The target is a hemerythrin-like domain-containing protein from Rhodobacterales.

Target sequence: MSDPLALAERNGLPDALRVLAEQYPRADWETHHNFTALTRFWLDRHLMFRRGMAELVATNRALLEGTLATDDAKYRLARVGQFMLQDLHGHHMIEDTQYFPVLMRQDNRLLRGFEMLDKDHHAIDAVLGQFADGANGLLQAQASGTIAAAEQFAATLEKFQTFLARHLEDEEELVVPVLLEYAPSEFDH

Starting binder sequence: MSSKKEELEELIKKFYKALKKYADDPSISTYQELELLMHKLAMFGNSDEAKEAIKAFKKDHEELIEQ

Backbone model:
């Protein structure tokens, strides 16, 4: 394997990239004087993505278990799926253009972490494509093929959930400590 | 300081216009415009007007997930 920081390979941030995270553990974030409304808003976006992901997994499971009618399950998957496709892509575009260029210049020790996050966005874009294809396949399945399509979709959702969870956790532990330590003037008016 | 107050007033006006555009035509482009304005407003985090705008945005998204 050529890249241990790849999203599919890593189990967390390596120690070299945790230098600020160790100074600013999550439990202390919300009480820190440099924790701003921007930081709160940004973290709340991640909470919504986690909630959307959980809803997709739970809805597909209910379809497979027969505890939710097929049409109700498809309706929920379409609505929440559209939110995830739209909002996650937009969130990454804003990070790539508005946040990362500023954040990556604050502390050279973390530069490789922000490069890793950029690569994560490309990997997640690929998984979003697989998710969209799987969702459309399930939504378009005839009644006799719905369960088989939902079983295939469950594997896609597991991959998406795993990639998203790894990415969001590591991104938060890179981004928030930089905001707390450096309070870049670009983000505080 | 008056320059920052004028900037905030313009952002608030743009935000509520963008919120209405998104409500009338939910699309990737209308959402991206709305979300960008939210990030800019959040940079004025001590402003009550910015806090109210952020709250309005969150209410719409909570309704999406909780249905």
């Amino acid at each position: 394997m050529s890249d241990p920081l790849a999203l599919a390979e890593r189990n967390g941030l390596p120690d070299a990239l945790r230098v600020l995270a160790e100074q600013y553990p999550r439990a202390d974030w919300e009480t820190h004087h440099n924790f701003t409304a921007l930081t709160r808003f940004w973290l709340d976006r991640h909470l919504m993505f986690r909630r959307g992901m959980a809803e997709l997994v739970a809805t597909n499971r209910a379809l497979l278990e027969g505890t939710l009618a097929t049409d109700d399950a498809k309706y929920r998957l379409a609505r929440v799926g559209q939110f995830m496709l739209q909002d996650l892509h937009g969130h990454h575009m804003i990070e790539d253009t508005q946040y990362f260029p500023v954040l990556m210049r604050q502390d050279n020790r973390l530069l490789r972490g922000f490069e890793m996050l950029d690569k994560d966005h490309h990997a997640i874009d690929a998984v979003l494509g697989q998710f969209a294809d799987g969702a459309n396949g399930l939504l378009q399945a005839q009644a006799s093929g719905t369960i088989a399509a939902a079983e295939q979709f469950a594997a896609t959702l597991e991959k998406f959930q795993t990639f998203l969870a790894r990415h969001l956790e590591d991104e938060e532990e890179l981004v928030v400590p930089v905001l707390l330590e450096y309070a870049p003037s670009e983000f505080d008016h | 300081m008056s320059s920052k107050k004028e900037e905030l007033e313009e952002l608030i006006k743009k935000f509520y216009k963008a919120l209405k555009k998104y409500a009338d035509d939910p699309s990737i482009s209308t959402y991206q415009e709305l979300e960008l304005l939210m990030h800019k407003l959040a940079m004025f985090g001590n402003s009550d007007e910015a806090k109210e705008a952020i709250k309005a945005f969150k209410k719409d998204h909570e309704e999406l997930i909780e249905q």

Nothing here has been assayed: every structure and every effect on binding is a model's prediction.

Once Y31L is introduced, the binder is predicted to bind more tightly. Y31, in the binder's second helix, hydrogen-bonds to target R45 and D87 and rests against Q86 and D87. Leucine keeps the packing and gives up the hydrogen bonds, which suggests that a compact nonpolar group serves better here than a polar hydroxyl. Nearby, binder E35 loses touch with target I94 and now lies close to the like-charged D87. This mutant becomes the baseline.

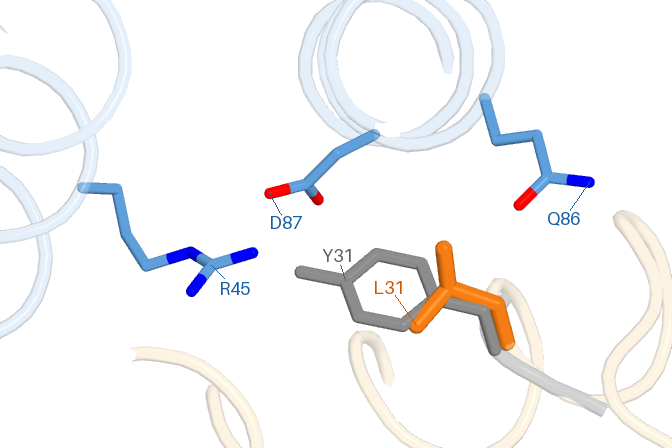
Y31L beside target R45, Q86 and D87, with the old side chain in gray, the new one in orange and target residues in blue. Dashes in these pictures mark polar contacts in a single prediction; some don't hold up in repeat predictions, and the text doesn't count them.

Adding H39I and I65R to the binder should make binding far weaker. H39, in the second helix, lies against target F41, I94 and Y99 and hydrogen-bonds to Y99, while I65, in the third, covers target M48 and F83. The mutant cannot be placed reliably on the target. Isoleucine has no way to make that side-chain hydrogen bond, and arginine brings a charge to a greasy patch, so either could be responsible. Neither is kept.

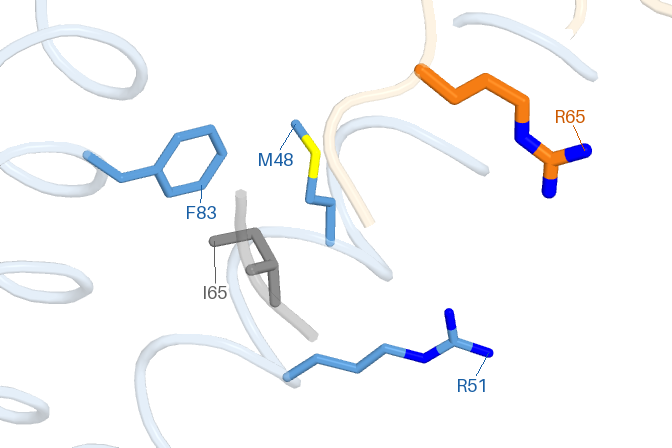
I65R, laid onto the earlier design's pose, with target M48, R51 and F83.

With F44Y and F57Y, the binder is expected to perform about like the baseline. At binder position 44, in the loop after the second helix, tyrosine leans on target H189 just as phenylalanine does. In the third helix, F57 sits against target R45, whereas Y57 only grazes R45 and D87. The added hydroxyls find no hydrogen-bond partner on the target, and the baseline keeps both phenylalanines.

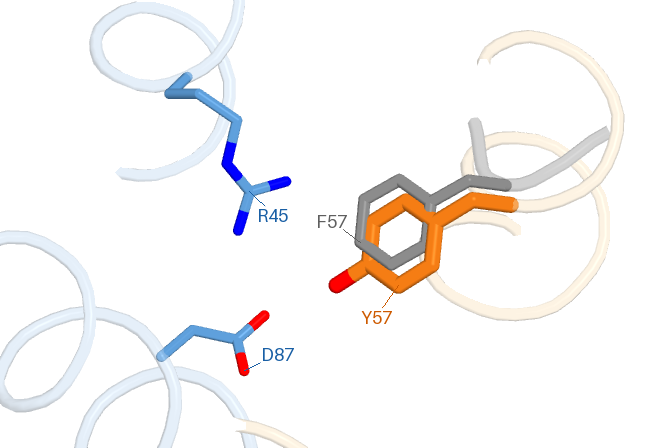
F57Y with target R45 and D87.

In the presence of I65L, modelled binding appears greatly diminished. Where binder I65 nestles against target M48 and F83, the leucine mutant has no dependable binding pose at all. The two side chains match in size and are similarly hydrophobic, differing in where they branch, so this patch seems to be sensitive to shape. I65 stays.

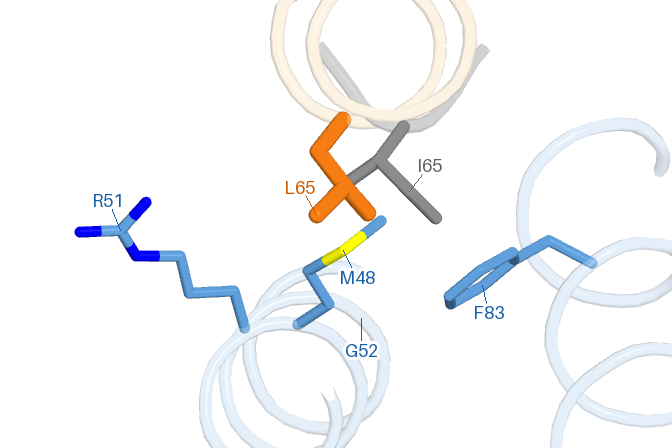
I65L with target M48, R51, G52 and F83.

Upon mutation to L36I and I65L together, the complex is predicted to form far less readily. L36, in the binder's second helix, ordinarily touches target Q98, but the mutant's placement is again too uncertain to show new contacts. Since I65L does comparable damage alone, little can be learned about L36I. Both are dropped.

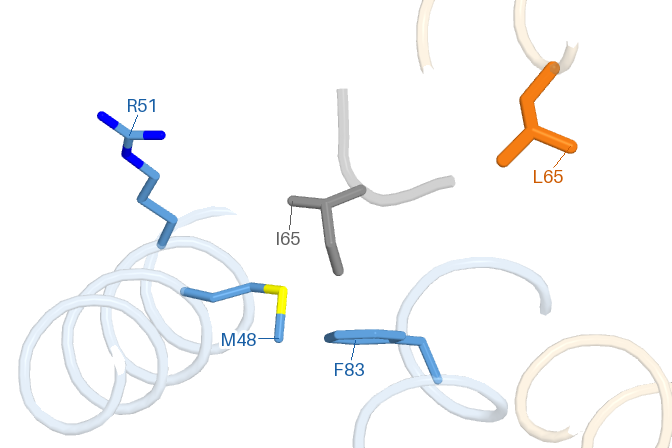
I65L, laid onto the earlier design's pose, with target M48, R51 and F83.

Once E35H is introduced, the binder becomes a much weaker one in the prediction. E35, in the second helix, forms a salt bridge with target R45 while sitting uncomfortably near D87. Histidine removes both the attraction and the repulsion, and no trustworthy pose results. Its rigid, polar ring may fit this spot poorly, though there are no contacts to confirm that. The baseline is unchanged.

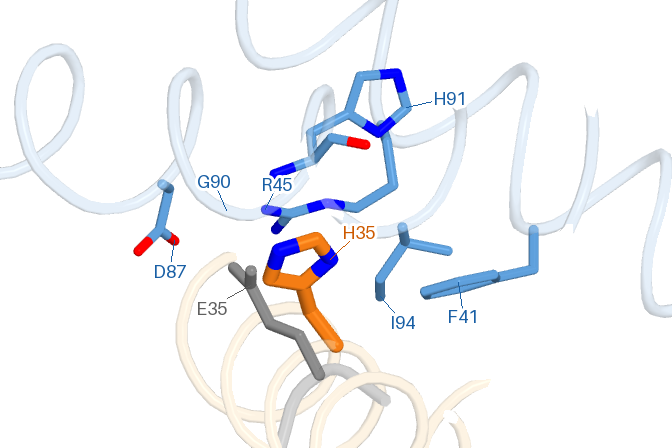
E35H among target F41, R45, D87, G90, H91 and I94.

Adding I65A to the binder should weaken binding sharply. Alanine only brushes target M48 and V80, and the isoleucine's contact with F83 is gone. Taken with the leucine result, this suggests that binder position 65 needs both enough nonpolar bulk and the right shape. The mutation is discarded.

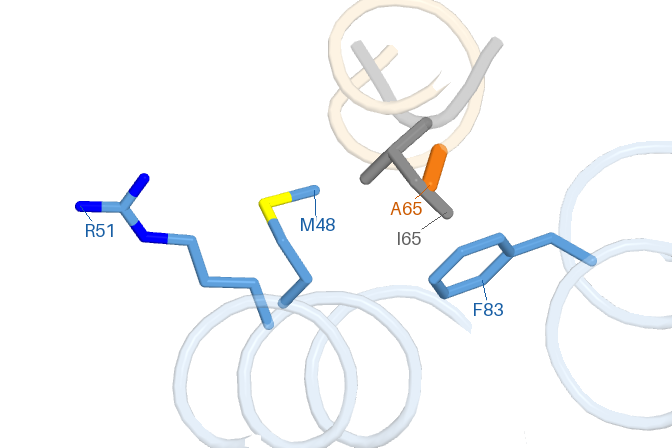
I65A with target M48, R51 and F83.

Assessed with I28T, the binder is predicted to underperform the baseline. I28, early in the second helix, rests on target Q86, which the smaller, more polar threonine hardly reaches. That lost contact may contribute, as may the introduction of a hydroxyl that gains no bond to the target. Threonine is not adopted.

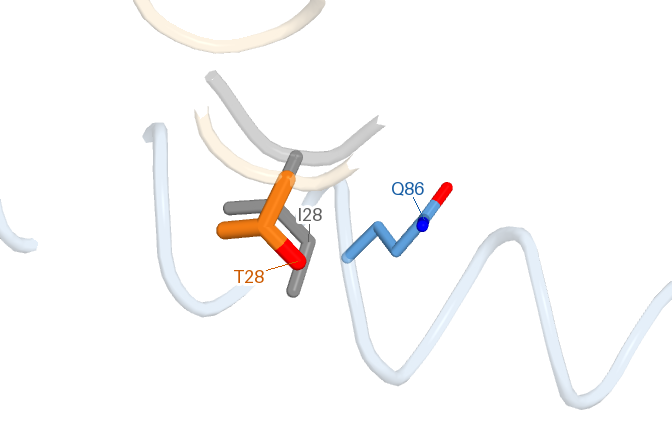
I28T with target Q86.

In the presence of F44H, computed binding appears diminished. Both rings at this binder loop position lie against H189, the target's last residue, so the contacts do not explain the loss. Tyrosine was tolerated in the earlier double mutant, hinting that a larger, more hydrophobic ring is preferred. F44 remains.

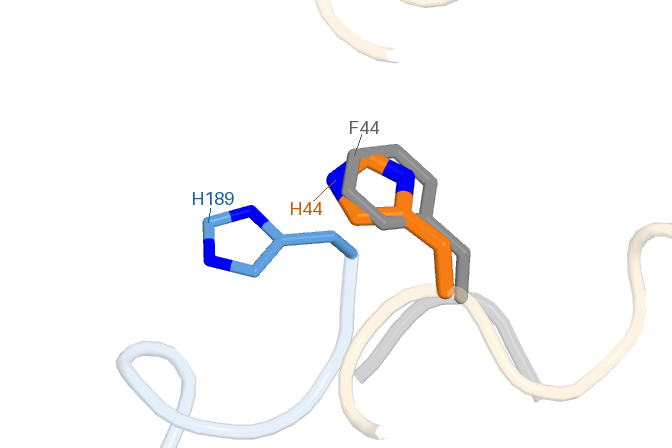
F44H with target H189.

Upon the H61M mutation, the complex is predicted to form more readily. In the baseline, H61 of the binder's third helix touches target M48 and hydrogen-bonds to D87. Methionine trades these for contact with F83, while binder F57 picks up target F41 and binder I65 picks up target G52. A flexible nonpolar side chain appears to let this helix settle more closely onto the target. As with Y31L, a hydrogen bond to D87 proves dispensable, and the mutant is the new baseline.

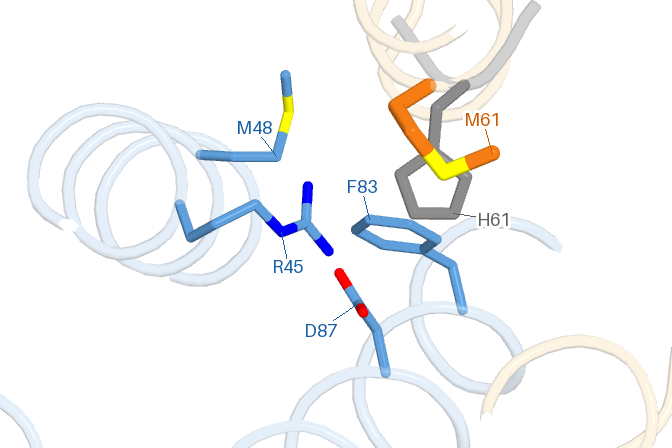
H61M with target R45, M48, F83 and D87.

Once L64F is introduced, the binder is expected to bind more weakly. L64, in the third helix, lies against target F83 and makes a backbone hydrogen bond to R79. Phenylalanine retains both and adds packing against R79, but binder M61 loses F83 and binder I65 loses G52. The bulkier ring probably gains its own contact at its neighbours' expense, so L64 is retained.

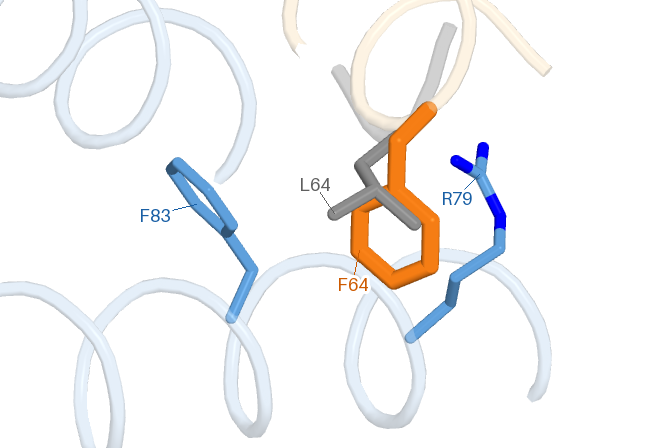
L64F with target R79 and F83.

Adding K4E and G45R to the binder should make binding much weaker. K4, in the first helix, hydrogen-bonds to target H189, and G45, in the loop, just skims target A37. No reliable pose emerges for the mutant. K4E places a negative charge near the target's acidic tail, and G45R puts a large side chain where the loop may need glycine's small size or flexibility. Their effects cannot be separated, and neither goes forward.

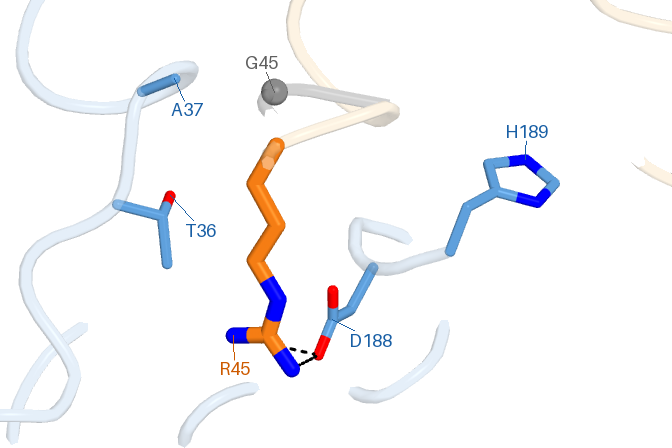
G45R with target T36, A37, D188 and H189.

With E35D and K58R, the binder is predicted to fall far short of the baseline. Binder D35 preserves the salt bridge to target R45, remains near D87 and adds contact with I94. In the third helix, R58 preserves the salt bridge to target D44 but loses the lysine's packing against it. Such modest changes do not account for so large a drop, though they show that keeping the charge pairs is not enough. Both mutations are set aside.

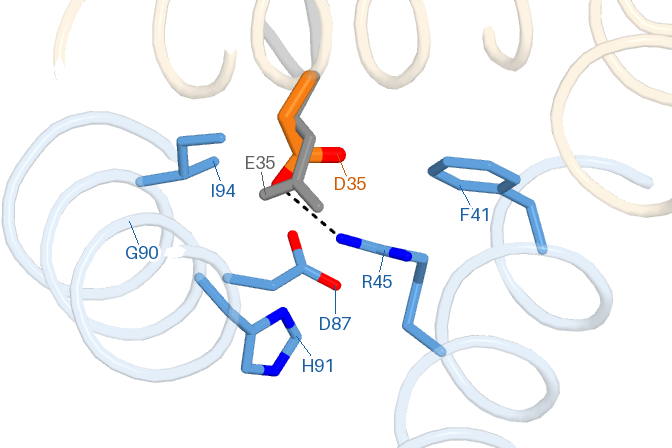
E35D among target F41, R45, D87, G90, H91 and I94.

In the presence of I28G and E35L, predicted binding appears enhanced. Binder G28 scarcely meets target Q86, where isoleucine made firm contact. L35 gives up the R45 salt bridge, escapes the repulsion from D87 and settles against target G90, whose lack of a side chain leaves room for a nonpolar group. Binder L31 also gains target F83, and binder M61 gains M48. It is plausible that E35L drives the gain, since I28T loosened the same Q86 contact and fared worse, but glycine could instead let the helix sit closer. Neither is tested alone, and both enter the baseline.

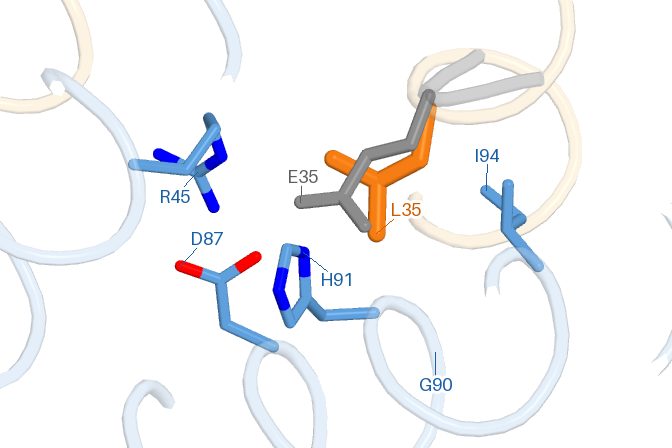
E35L with target R45, D87, G90, H91 and I94.

Upon the Q67N mutation, the complex is expected to form about as readily. The binder's last residue hydrogen-bonds to target R79 through its backbone in both versions, which probably explains why a shorter side chain makes little difference. The baseline keeps Q67.

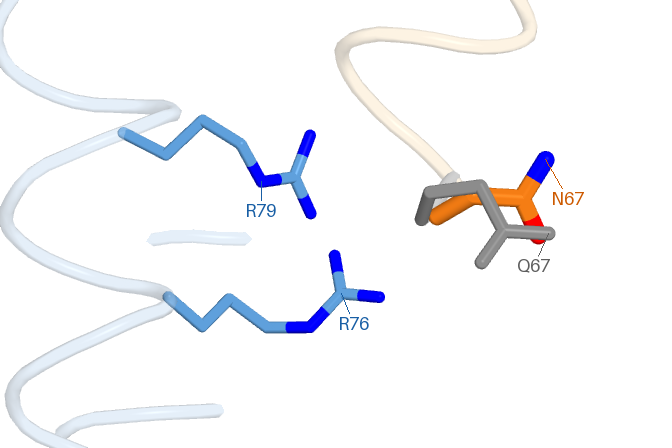
Q67N with target R76 and R79.

Once L35H is introduced, the binder is predicted to bind far more weakly. Binder H35 hydrogen-bonds to target R45 and D87 and presses against D87 and I94, replacing the leucine's contact with G90; binder K4 also comes to touch target H189. Histidine has now fared badly here in two backgrounds. The new bonds may not repay the cost of stripping water from these polar groups, or the ring may be the wrong shape. L35 stays.

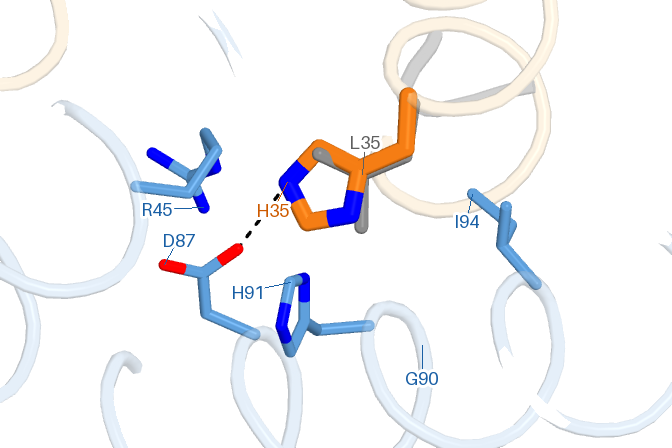
L35H with target R45, D87, G90, H91 and I94.

Adding M38A to the binder should make binding tighter. In the second helix, alanine still reaches target F41 as methionine did, and binder L36 gains contact with target I94 and Q98. Removing the long side chain seems to let the helix lie closer to the target, and alanine is also a good helix former. The mutation is kept.

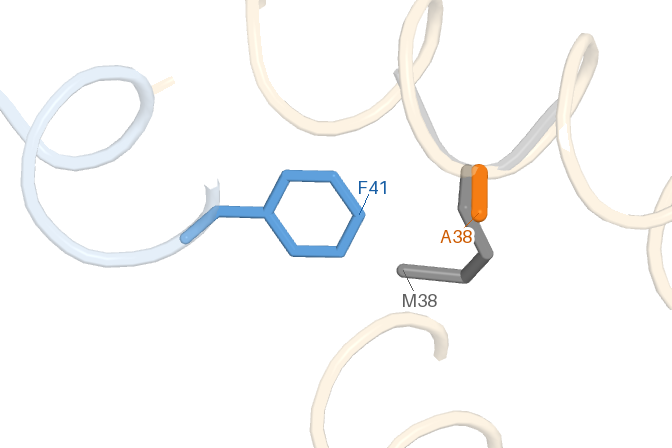
M38A with target F41.

That mutant is the best design overall. It carries I28G, Y31L, E35L, M38A and H61M, is predicted to bind far better than the starting binder, and has a confidently modelled interface.

Final binder sequence: MSSKKEELEELIKKFYKALKKYADDPSGSTLQELLLLAHKLAMFGNSDEAKEAIKAFKKDMEELIEQ

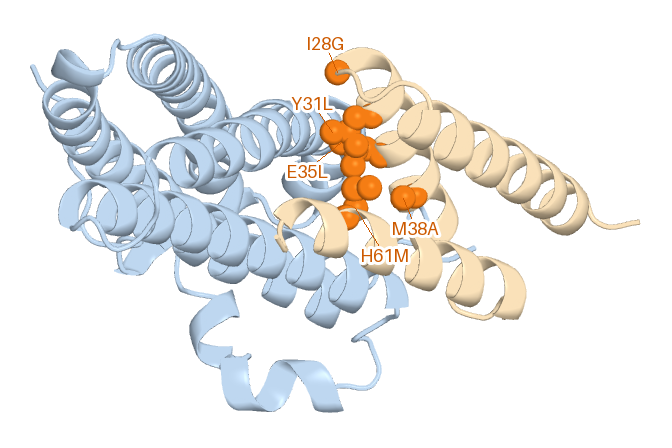
The final complex, with the target in pale blue, the binder in pale orange and side chains that differ from the start as orange spheres.

The predictions favor a binder whose second and third helices present closely fitted, mostly nonpolar side chains. Target M48 and F83 form a key patch, served by binder M61, L64 and above all I65, for which no replacement tried is tolerated. Beside target Q86, D87 and G90, they favor leucine at binder position 31 and, paired with G28, at position 35. Target F41 is covered by binder A38, H39, A42, I54 and F57, with a small side chain preferred at 38. Binder L36 meets target I94 and Q98, while M43 and a large aromatic ring at 44 hold the target's tail.

The polar contacts that persist are binder H39 to target Y99, K58 to D44, E62 to R51, and backbone bonds to R79 and H189, although their individual worth is not established. The predictions argue against histidine at binder position 35 or 44, threonine at 28, a bulky ring at 64, and any assumption that a conservative swap is safe. Around target R45 and D87, they repeatedly favor a good nonpolar fit over additional hydrogen bonds.